Nanobody variants against a PqqD family protein

The target was a PqqD family protein: MVSDPATIYPIRSEHVTWKALDGESVLLHLETGVYFSLNETGTAAWELFDGATPLAAVGEAICARFNVSAEQVRQDLFELTQTLQEEGLVEIHEDPATPPGTDRS

The starting nanobody, numbered sequentially along its chain, was: EVQLVESGGGLVQPGRSLTLSCAASGFTFSDYMMGWYRQAPGKQRELVAAIRDELTDYADSVKGRFTISRDNAKNSIYLQMNSLRPEDTALYYCARWSSGPRSRPDVWGQGTQVTVSS

Here is the predicted structure of the unmutated complex.
């Protein structure tokens, strides 16, 4: 059971396309057809789901950018991440992904 | 009864164009996201194009060649397929998404066959 936001790293699925419109987004899973819309705070979070940023750090970034309480963000972000995972829109990893441009193999 | 009926499939040569149509009935058409899927022999069904209001999305393999459009007055969507290739050969399905900000295809047509061959 991985519910500690400091130890989980959400990453956007490679099977998902998205478009931003007026600070909001729409997500479409190209294999399942799931369509999901995000408001401004959800869009900001989605943009940070790079597999290298733990959920706790995503929450901190949202608090810094939007005038919302840390407790509300933590709760909403946990619910959003669970919903996105259930629909296959994100994957949840317990280790950070390798940052882009560091591959020397 | 909710129904989607595709038409316009056929046998065409590579490089040619074809327009698919999907006529919808039994629901308030303008309220729903609609789209096209295709399934080639031995492959999983894949999304080709989707349309909701002014927003369109396309699979990478068809971008620039295919255009989805919508006519709410005729309760129809269309797929204009240009520069057809043999790999576009598939059974093409019309789909309607369920309503809401979290939705997925919940109604399917029977499909129309497109075959691209020399």
């Amino acid at each position: 059971m991985v519910s500690d936001p400091a130890t989980i790293y959400p990453i956007r699925s490679e099977h998902v396309t998205w478009k931003a419109l007026d600070g909001e987004s729409v997500l479409l899973h190209l294999e399942t057809g799931v369509y999901f819309s995000l408001n401004e705070t959800g869009t900001a979070a989605w943009e940070l789901f790079d597999g290298a940023t733990p959920l706790a750090a995503v929450g901190e970034a949202i608090c810094a950018r939007f005038n919302v309480s840390a407790e509300q963000v933590r709760q909403d972000l946990f619910e959003l991440t669970q919903t996105l995972q259930e629909e296959g829109l994100v994957e949840i990893h317990e280790d950070p992904a390798t940052p882009p441009g560091t591959d020397r193999s | 009864e909710v129904q989607l009926v595709e038409s316009g499939g056929g046998l065409v040569q590579p490089g040619r164009s074809l327009t698919l149509s999907c006529a919808a009935s039994g629901f308030t058409f303008s309220d729903y996201m609609m789209g096209w899927y295709r399934q080639a022999p031995g492959k999983q069904r894949e999304l080709v194009a989707a349309i909701r209001d002014e927003l369109t999305d396309y699979a990478d393999s068809v971008k620039g060649r295919f255009t989805i459009s919508r006519d709410n007055a005729k309760n129809s969507i269309y797929l204009q397929m240009n520069s057809l290739r043999p790999e576009d050969t598939a059974l093409y399905y019309c789909a309607r998404w369920s309503s809401g900000p979290r939705s997925r295809p919940d109604v399917w047509g029977q499909g129309t066959q497109v075959t691209v061959s020399s």

All structures and changes in binding described here were predicted by computation, and none was measured.

The first variant combined W97H and S103F in the binder's CDR3 and was predicted to bind worse than the starting design, which served as the reference. Trp97 had lain against target Gly33 and hydrogen-bonded to its backbone, while Ser103 had paired backbone to backbone with target Tyr35. The variant could not be placed reliably on the target, so its contacts were unknown.

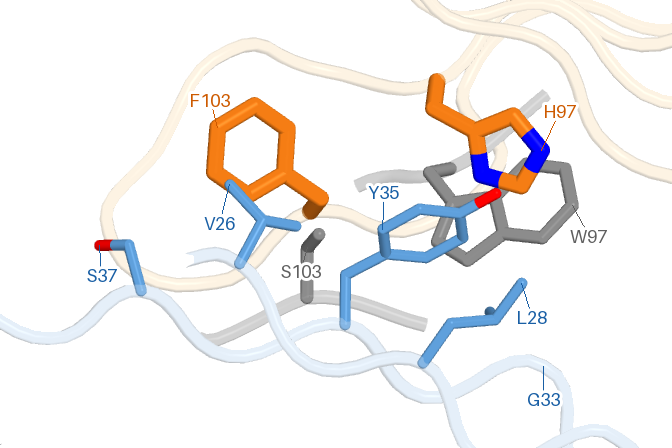
S103F and W97H, with old side chains in gray, new ones in orange, and target residues including Gly33 and Tyr35 in blue. In every panel, a dashed line is a polar contact in that particular model; the description keeps to bonds found in a majority of the models.

W97S, R102N and S103M together also ranked lower. Besides altering the same two positions, this variant removed Arg102, which had rested on target Phe36 and Glu87 and formed a salt bridge with the latter. No dependable complex emerged, and the three effects could not be separated.

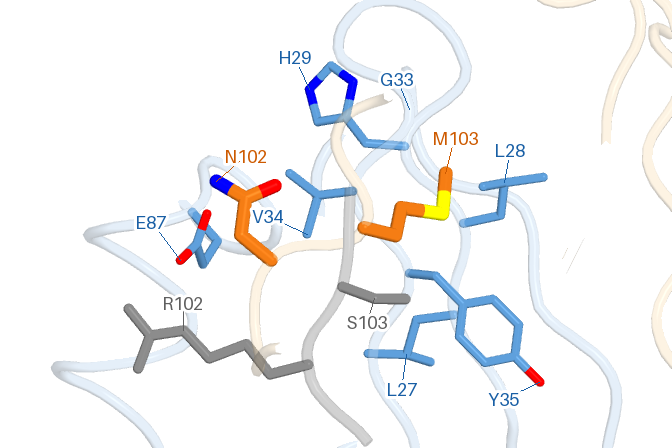
S103M and R102N, overlaid on the reference pose, near target Val34, Tyr35 and Glu87.

M33F, in CDR1, was predicted to impair binding. Met33 had packed against target Leu28 and Tyr35. A rigid phenyl ring may have fitted this hydrophobic patch less well than flexible methionine, although the model was too uncertain to show where the ring went.

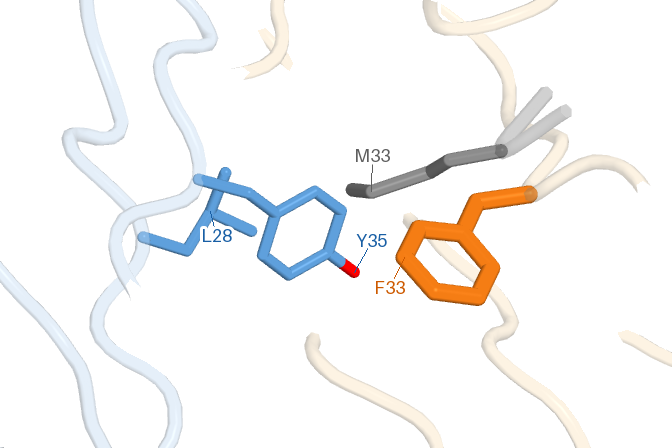
M33F beside target Leu28 and Tyr35.

R104L, in CDR3, left predicted affinity about the same and was not kept. Leucine preserved the arginine's contact with target Val34 but gave up its salt bridge to Glu87. Elsewhere, binder Asp57 exchanged packing on target Leu28 for a hydrogen bond to Thr17. Either the salt bridge contributed little, as is common for charge pairs exposed to water, or its loss was offset.

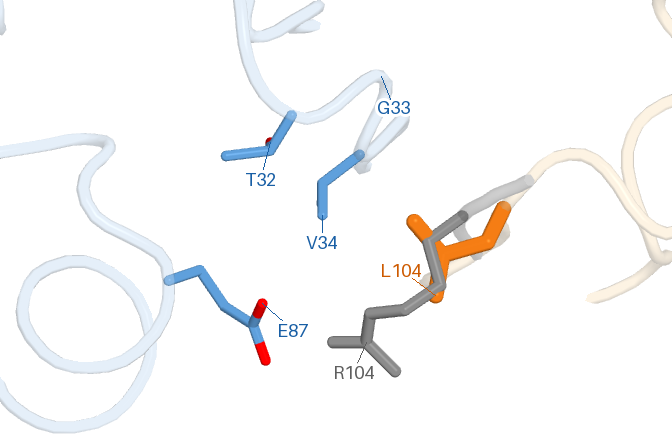
R104L with target Thr32, Gly33, Val34 and Glu87.

The variant carrying only S103A was expected to be a weaker binder. Ser103 had bonded to target Tyr35 through its backbone, which alanine could equally supply, yet the variant had no well-defined position on the target. The contacts did not explain this result.

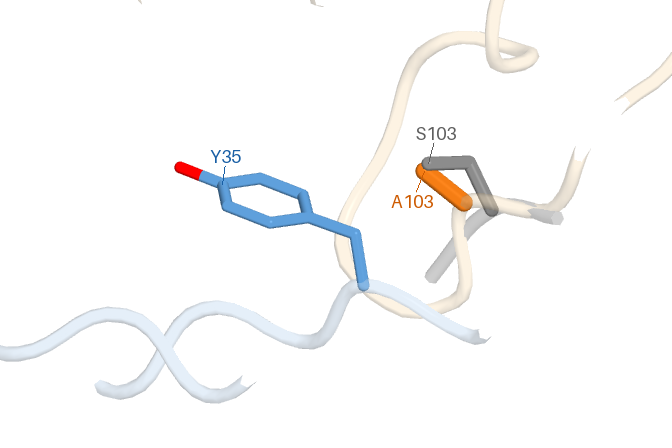
S103A next to target Tyr35.

Pairing A50M in CDR2 with P105E in CDR3 lowered predicted affinity. Ala50 had only grazed target Leu28, and Pro105 had sat against Gly33. Methionine added bulk, while glutamate put a flexible, charged chain in place of a ring that restrains the backbone. Either could have been responsible, and the modelled complex was too doubtful to tell.

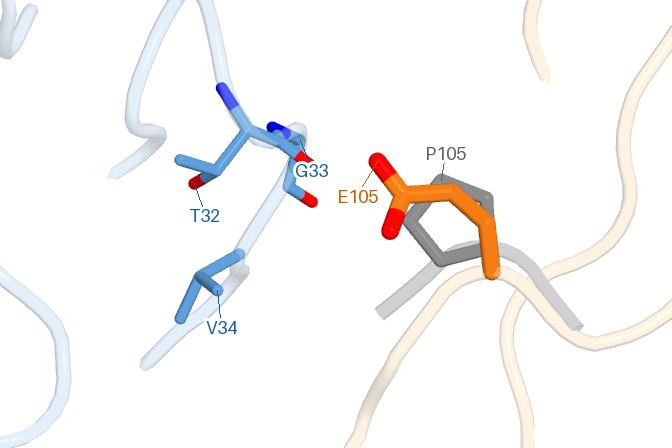
P105E, superimposed on the reference pose, with target Thr32, Gly33 and Val34.

A variant with M33L, R52F and R102V, one change in each CDR, was predicted to bind worse. Met33 and Arg52 had both leaned on target Tyr35, and Arg102 on Phe36 and Glu87. The partners of neighbouring aromatic residues were thus altered at once, and no credible new arrangement was found.

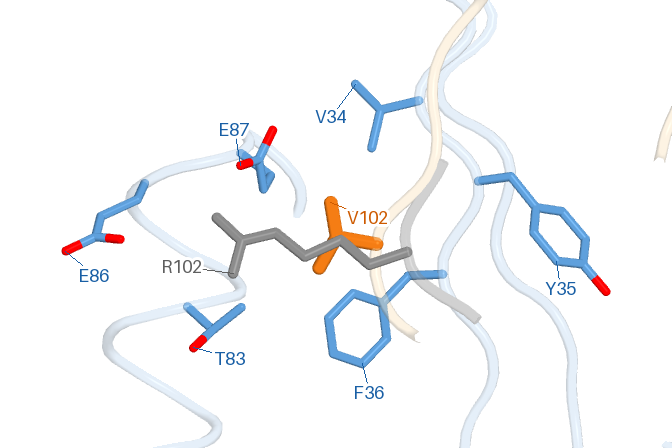
R102V among target residues including Phe36, Thr83 and Glu87.

P101V with P105Y ranked below the reference. The backbone of Pro101 had hydrogen-bonded to that of target Ser37, and Pro105 had covered target Gly33. Removing both prolines may have loosened CDR3, but there was no trustworthy structure to support that inference.

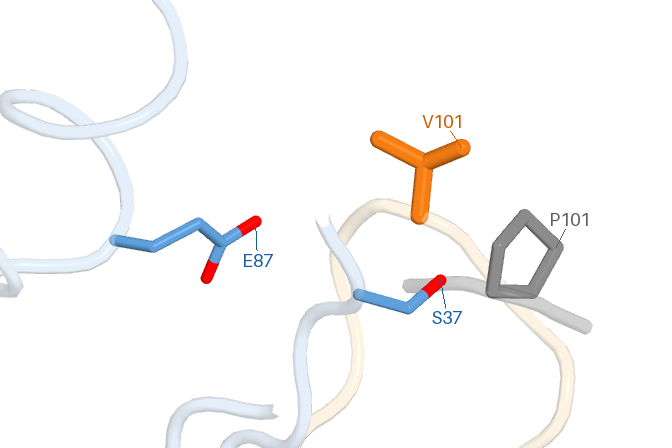
P101V, laid onto the reference pose, with target Ser37 and Glu87.

Predicted affinity was also lower with A50V, L55Q and P105E. In CDR2, Ala50 had made marginal contact with target Leu28, as had Leu55 with Leu21 and Val26. The new side chains could not be located with confidence. Loss of the proline against target Gly33 was again a possible cause, though never an isolated one.

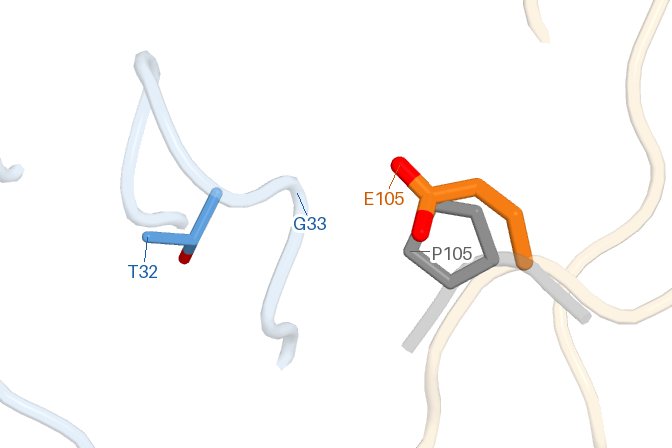
P105E near target Thr32 and Gly33.

T56W and P105Y were together predicted to impair binding. Thr56, in CDR2, had made a backbone hydrogen bond to target Lys19, and Pro105 had lain on Gly33. Large aromatic groups may have been hard to accommodate in place of these compact residues, but the binding geometry remained unresolved.

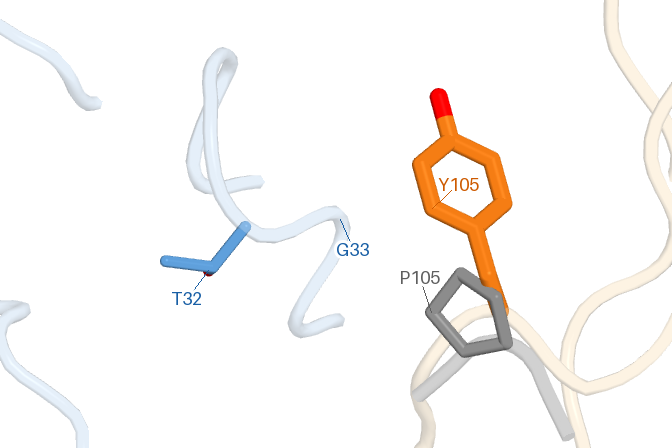
P105Y near target Thr32 and Gly33.

S103R ranked lower than the reference. It put a long, charged side chain where the binder's backbone had paired with target Tyr35. Crowding so close to the target strand was conceivable, although no reliable pose showed it, and bulk could not account for the earlier result with alanine.

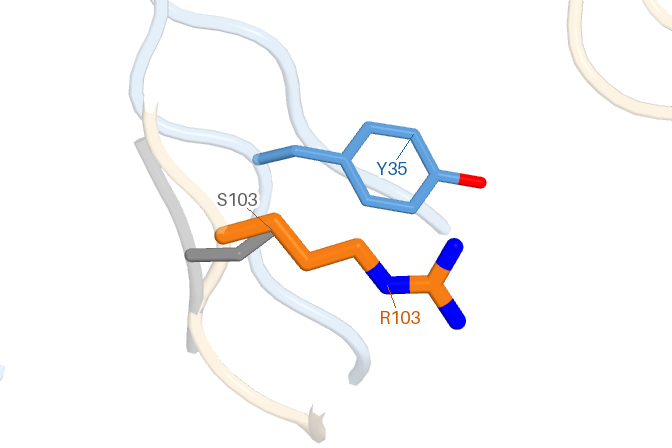
S103R beside target Tyr35.

R52T, in CDR2, was expected to give a weaker binder. Arg52 had packed against target Tyr35, and the short, polar threonine perhaps offered the ring too little surface. The variant's own contacts could not be established.

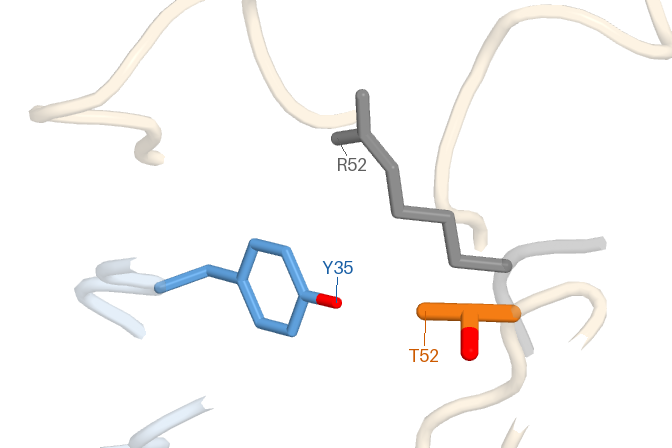
R52T beside target Tyr35.

With T56S, predicted binding was essentially unchanged, and the starting design remained the reference. Serine kept the backbone hydrogen bond to target Lys19, suggesting that the threonine methyl group mattered little. As with R104L, binder Asp57 left target Leu28 and hydrogen-bonded to Thr17, so that shift was not specific to either change.

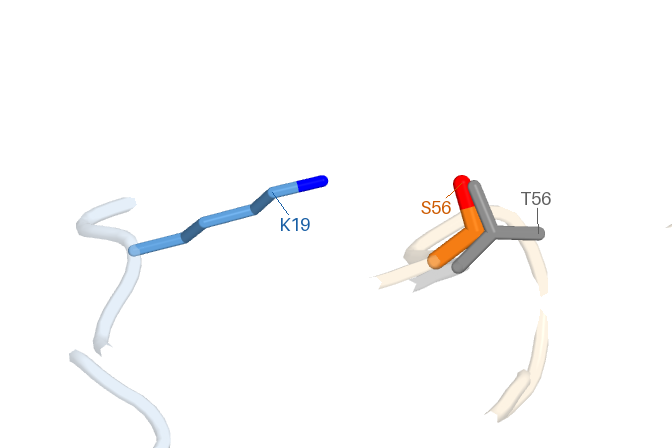
T56S with target Lys19.

R102P combined with S103T was predicted to bind worse. The changes removed the arginine that had met target Phe36 and Glu87, and placed a proline and a branched residue where the loop had paired with Tyr35. Both restrict backbone shape and may have disturbed that pairing, though the model gave no clear placement.

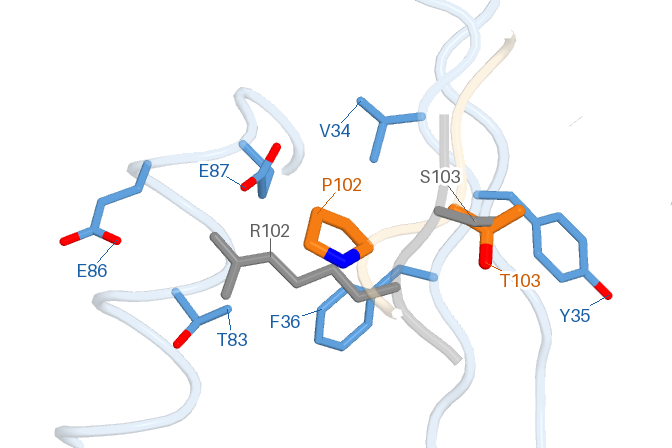
R102P and S103T with target residues including Tyr35, Phe36 and Glu87.

L55W with R102L was predicted to bind far better, and this variant became the reference. Whereas Leu55 had only brushed the target, Trp55 packed against Lys19, Val26 and Leu28. Its broad indole ring plausibly suited those aliphatic side chains, including the hydrocarbon stem of the lysine. Leu102 stayed against target Phe36 and Glu87 without a salt bridge, so a positive charge there appeared dispensable. Binder Thr56 lost its bond to target Lys19, and binder Asp57 again moved from Leu28 to Thr17. The added packing made Trp55 an attractive explanation, but neither change was tested alone.

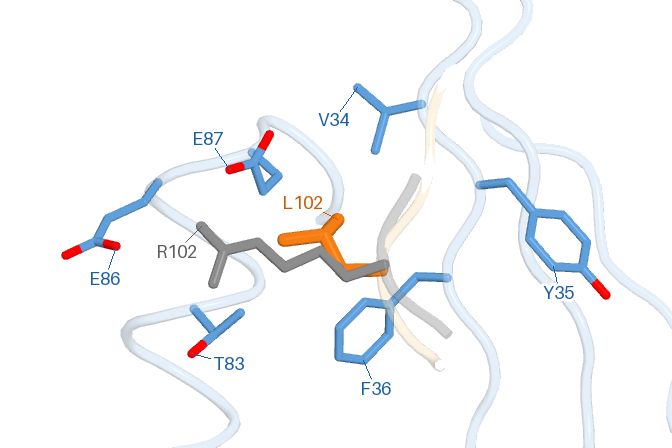
R102L with target residues including Phe36, Thr83 and Glu87.

D57S, in CDR2 of this new reference, raised predicted affinity greatly and was carried forward. Asp57 had touched target Thr17 and hydrogen-bonded to it, whereas Ser57 only skimmed Thr17, Leu28 and Leu30. Meanwhile, binder Trp55 gained contact with target Trp18. A carboxylate is costly to strip of water beside leucines, so a small neutral residue may have removed that penalty and let the tryptophan settle, outweighing the lost hydrogen bond.

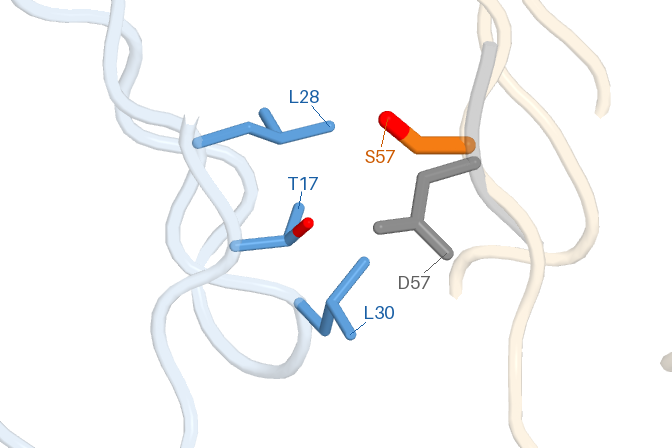
D57S with target Thr17, Leu28 and Leu30.

Adding R52I, P101Y and S103A was predicted to improve binding, and all three passed into the reference. Ile52 kept the packing on target Tyr35 but not the hydrogen bond that Arg52 had by then formed with it. Tyr101 retained the backbone bond to target Ser37 and added contact with Phe36, a natural partner for an aromatic ring. Ala103 preserved the backbone bond to Tyr35 and also packed against that residue, while binder Trp55 lost a contact it had acquired there. Since S103A alone had ranked lower in the starting design, either its effect depended on its surroundings or the accompanying changes outweighed it.

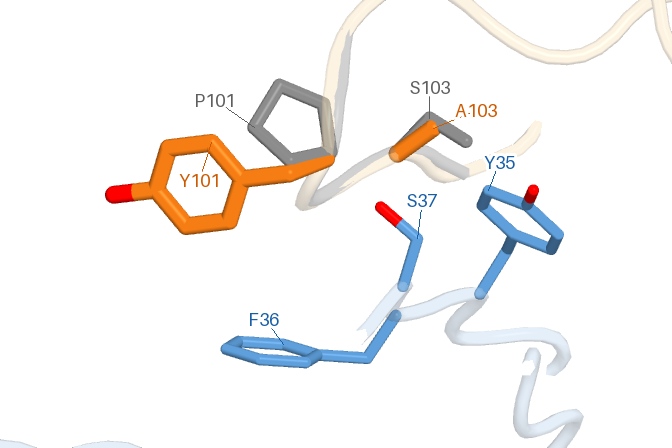
P101Y and S103A along target Tyr35, Phe36 and Ser37.

W97R was predicted to bind far worse and was discarded. Trp97 had hydrogen-bonded to the backbone of target Gly33. Arginine can also donate hydrogen bonds, yet no convincing complex formed in the model. This suggested that the flat, uncharged indole mattered as well, perhaps in positioning the donor or supporting CDR3.

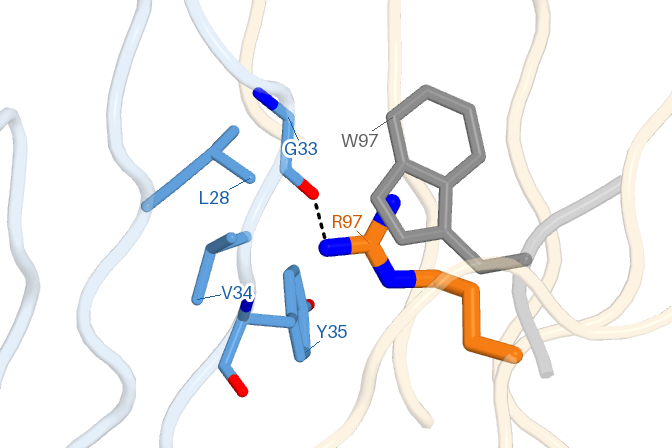
W97R with target Leu28, Gly33, Val34 and Tyr35.

Y101F with A103I ranked far lower, leaving the reference unchanged. Tyr101 had engaged target Phe36 and Ser37, and Ala103 had fitted against Tyr35. One change removed a hydroxyl group, and the other added branched bulk at a close backbone pairing. Crowding at position 103 was plausible, but with the variant's placement uncertain, a role for the hydroxyl could not be excluded.

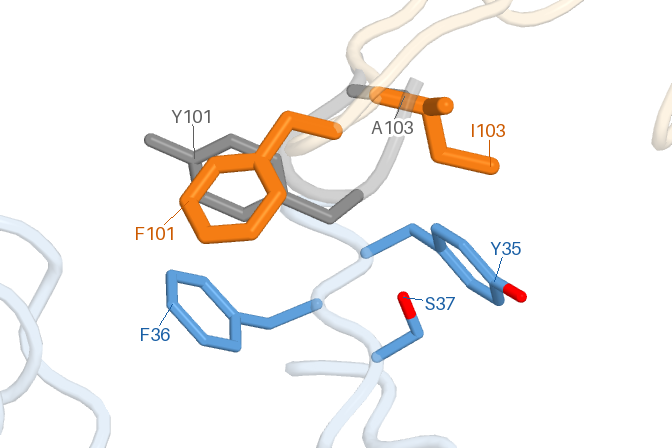
Y101F and A103I, overlaid on the reference pose, with target Tyr35, Phe36 and Ser37.

The best design overall carried R52I, L55W, D57S, P101Y, R102L and S103A. It had a confidently modelled interface and was predicted to bind far better than the starting nanobody.

Its sequence was: EVQLVESGGGLVQPGRSLTLSCAASGFTFSDYMMGWYRQAPGKQRELVAAIIDEWTSYADSVKGRFTISRDNAKNSIYLQMNSLRPEDTALYYCARWSSGYLARPDVWGQGTQVTVSS

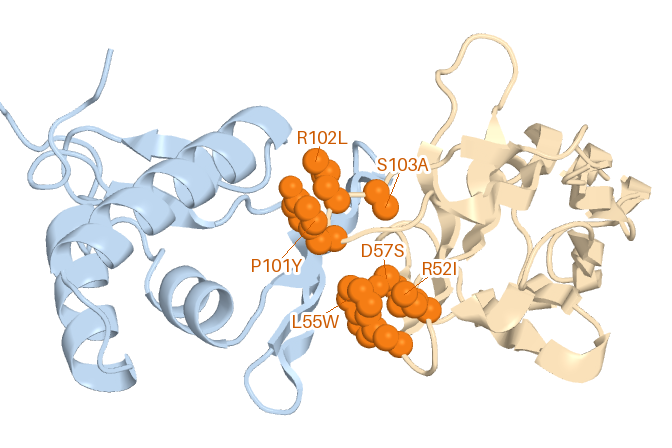
The whole final complex, with the target in pale blue, the binder in pale orange and the side chains that differ from the start as orange spheres.

Against this target, the predictions favored nonpolar packing over the exposed strands, joined to backbone hydrogen bonds from CDR3. Binder Trp55 spread a large aromatic surface across target Thr17, Trp18, Lys19, Val26 and Leu28, and at nearby binder position 57 a small neutral serine was much preferred to aspartate. Aliphatic side chains covered the adjoining patch: binder Met33 on target Leu28 and Tyr35, framework Leu47 on Leu28 and Leu30, and Ile52 on Tyr35.

In CDR3, the favored design kept Trp97 bonded to the backbone of target Gly33 and paired binder positions 101 and 103 with target Ser37 and Tyr35. It set an aromatic residue at 101 and a leucine at 102 against target Phe36, with a small residue at 103, although these choices were supported only in combination. Binder Arg104 lay on target Val34 and bridged to Glu87, but leucine served about equally in the starting design. The predictions argued against replacing Trp97, and against phenylalanine at 33, threonine at 52 and bulky side chains at 103. Every variant that replaced Pro105 also ranked lower, though always in the company of other changes.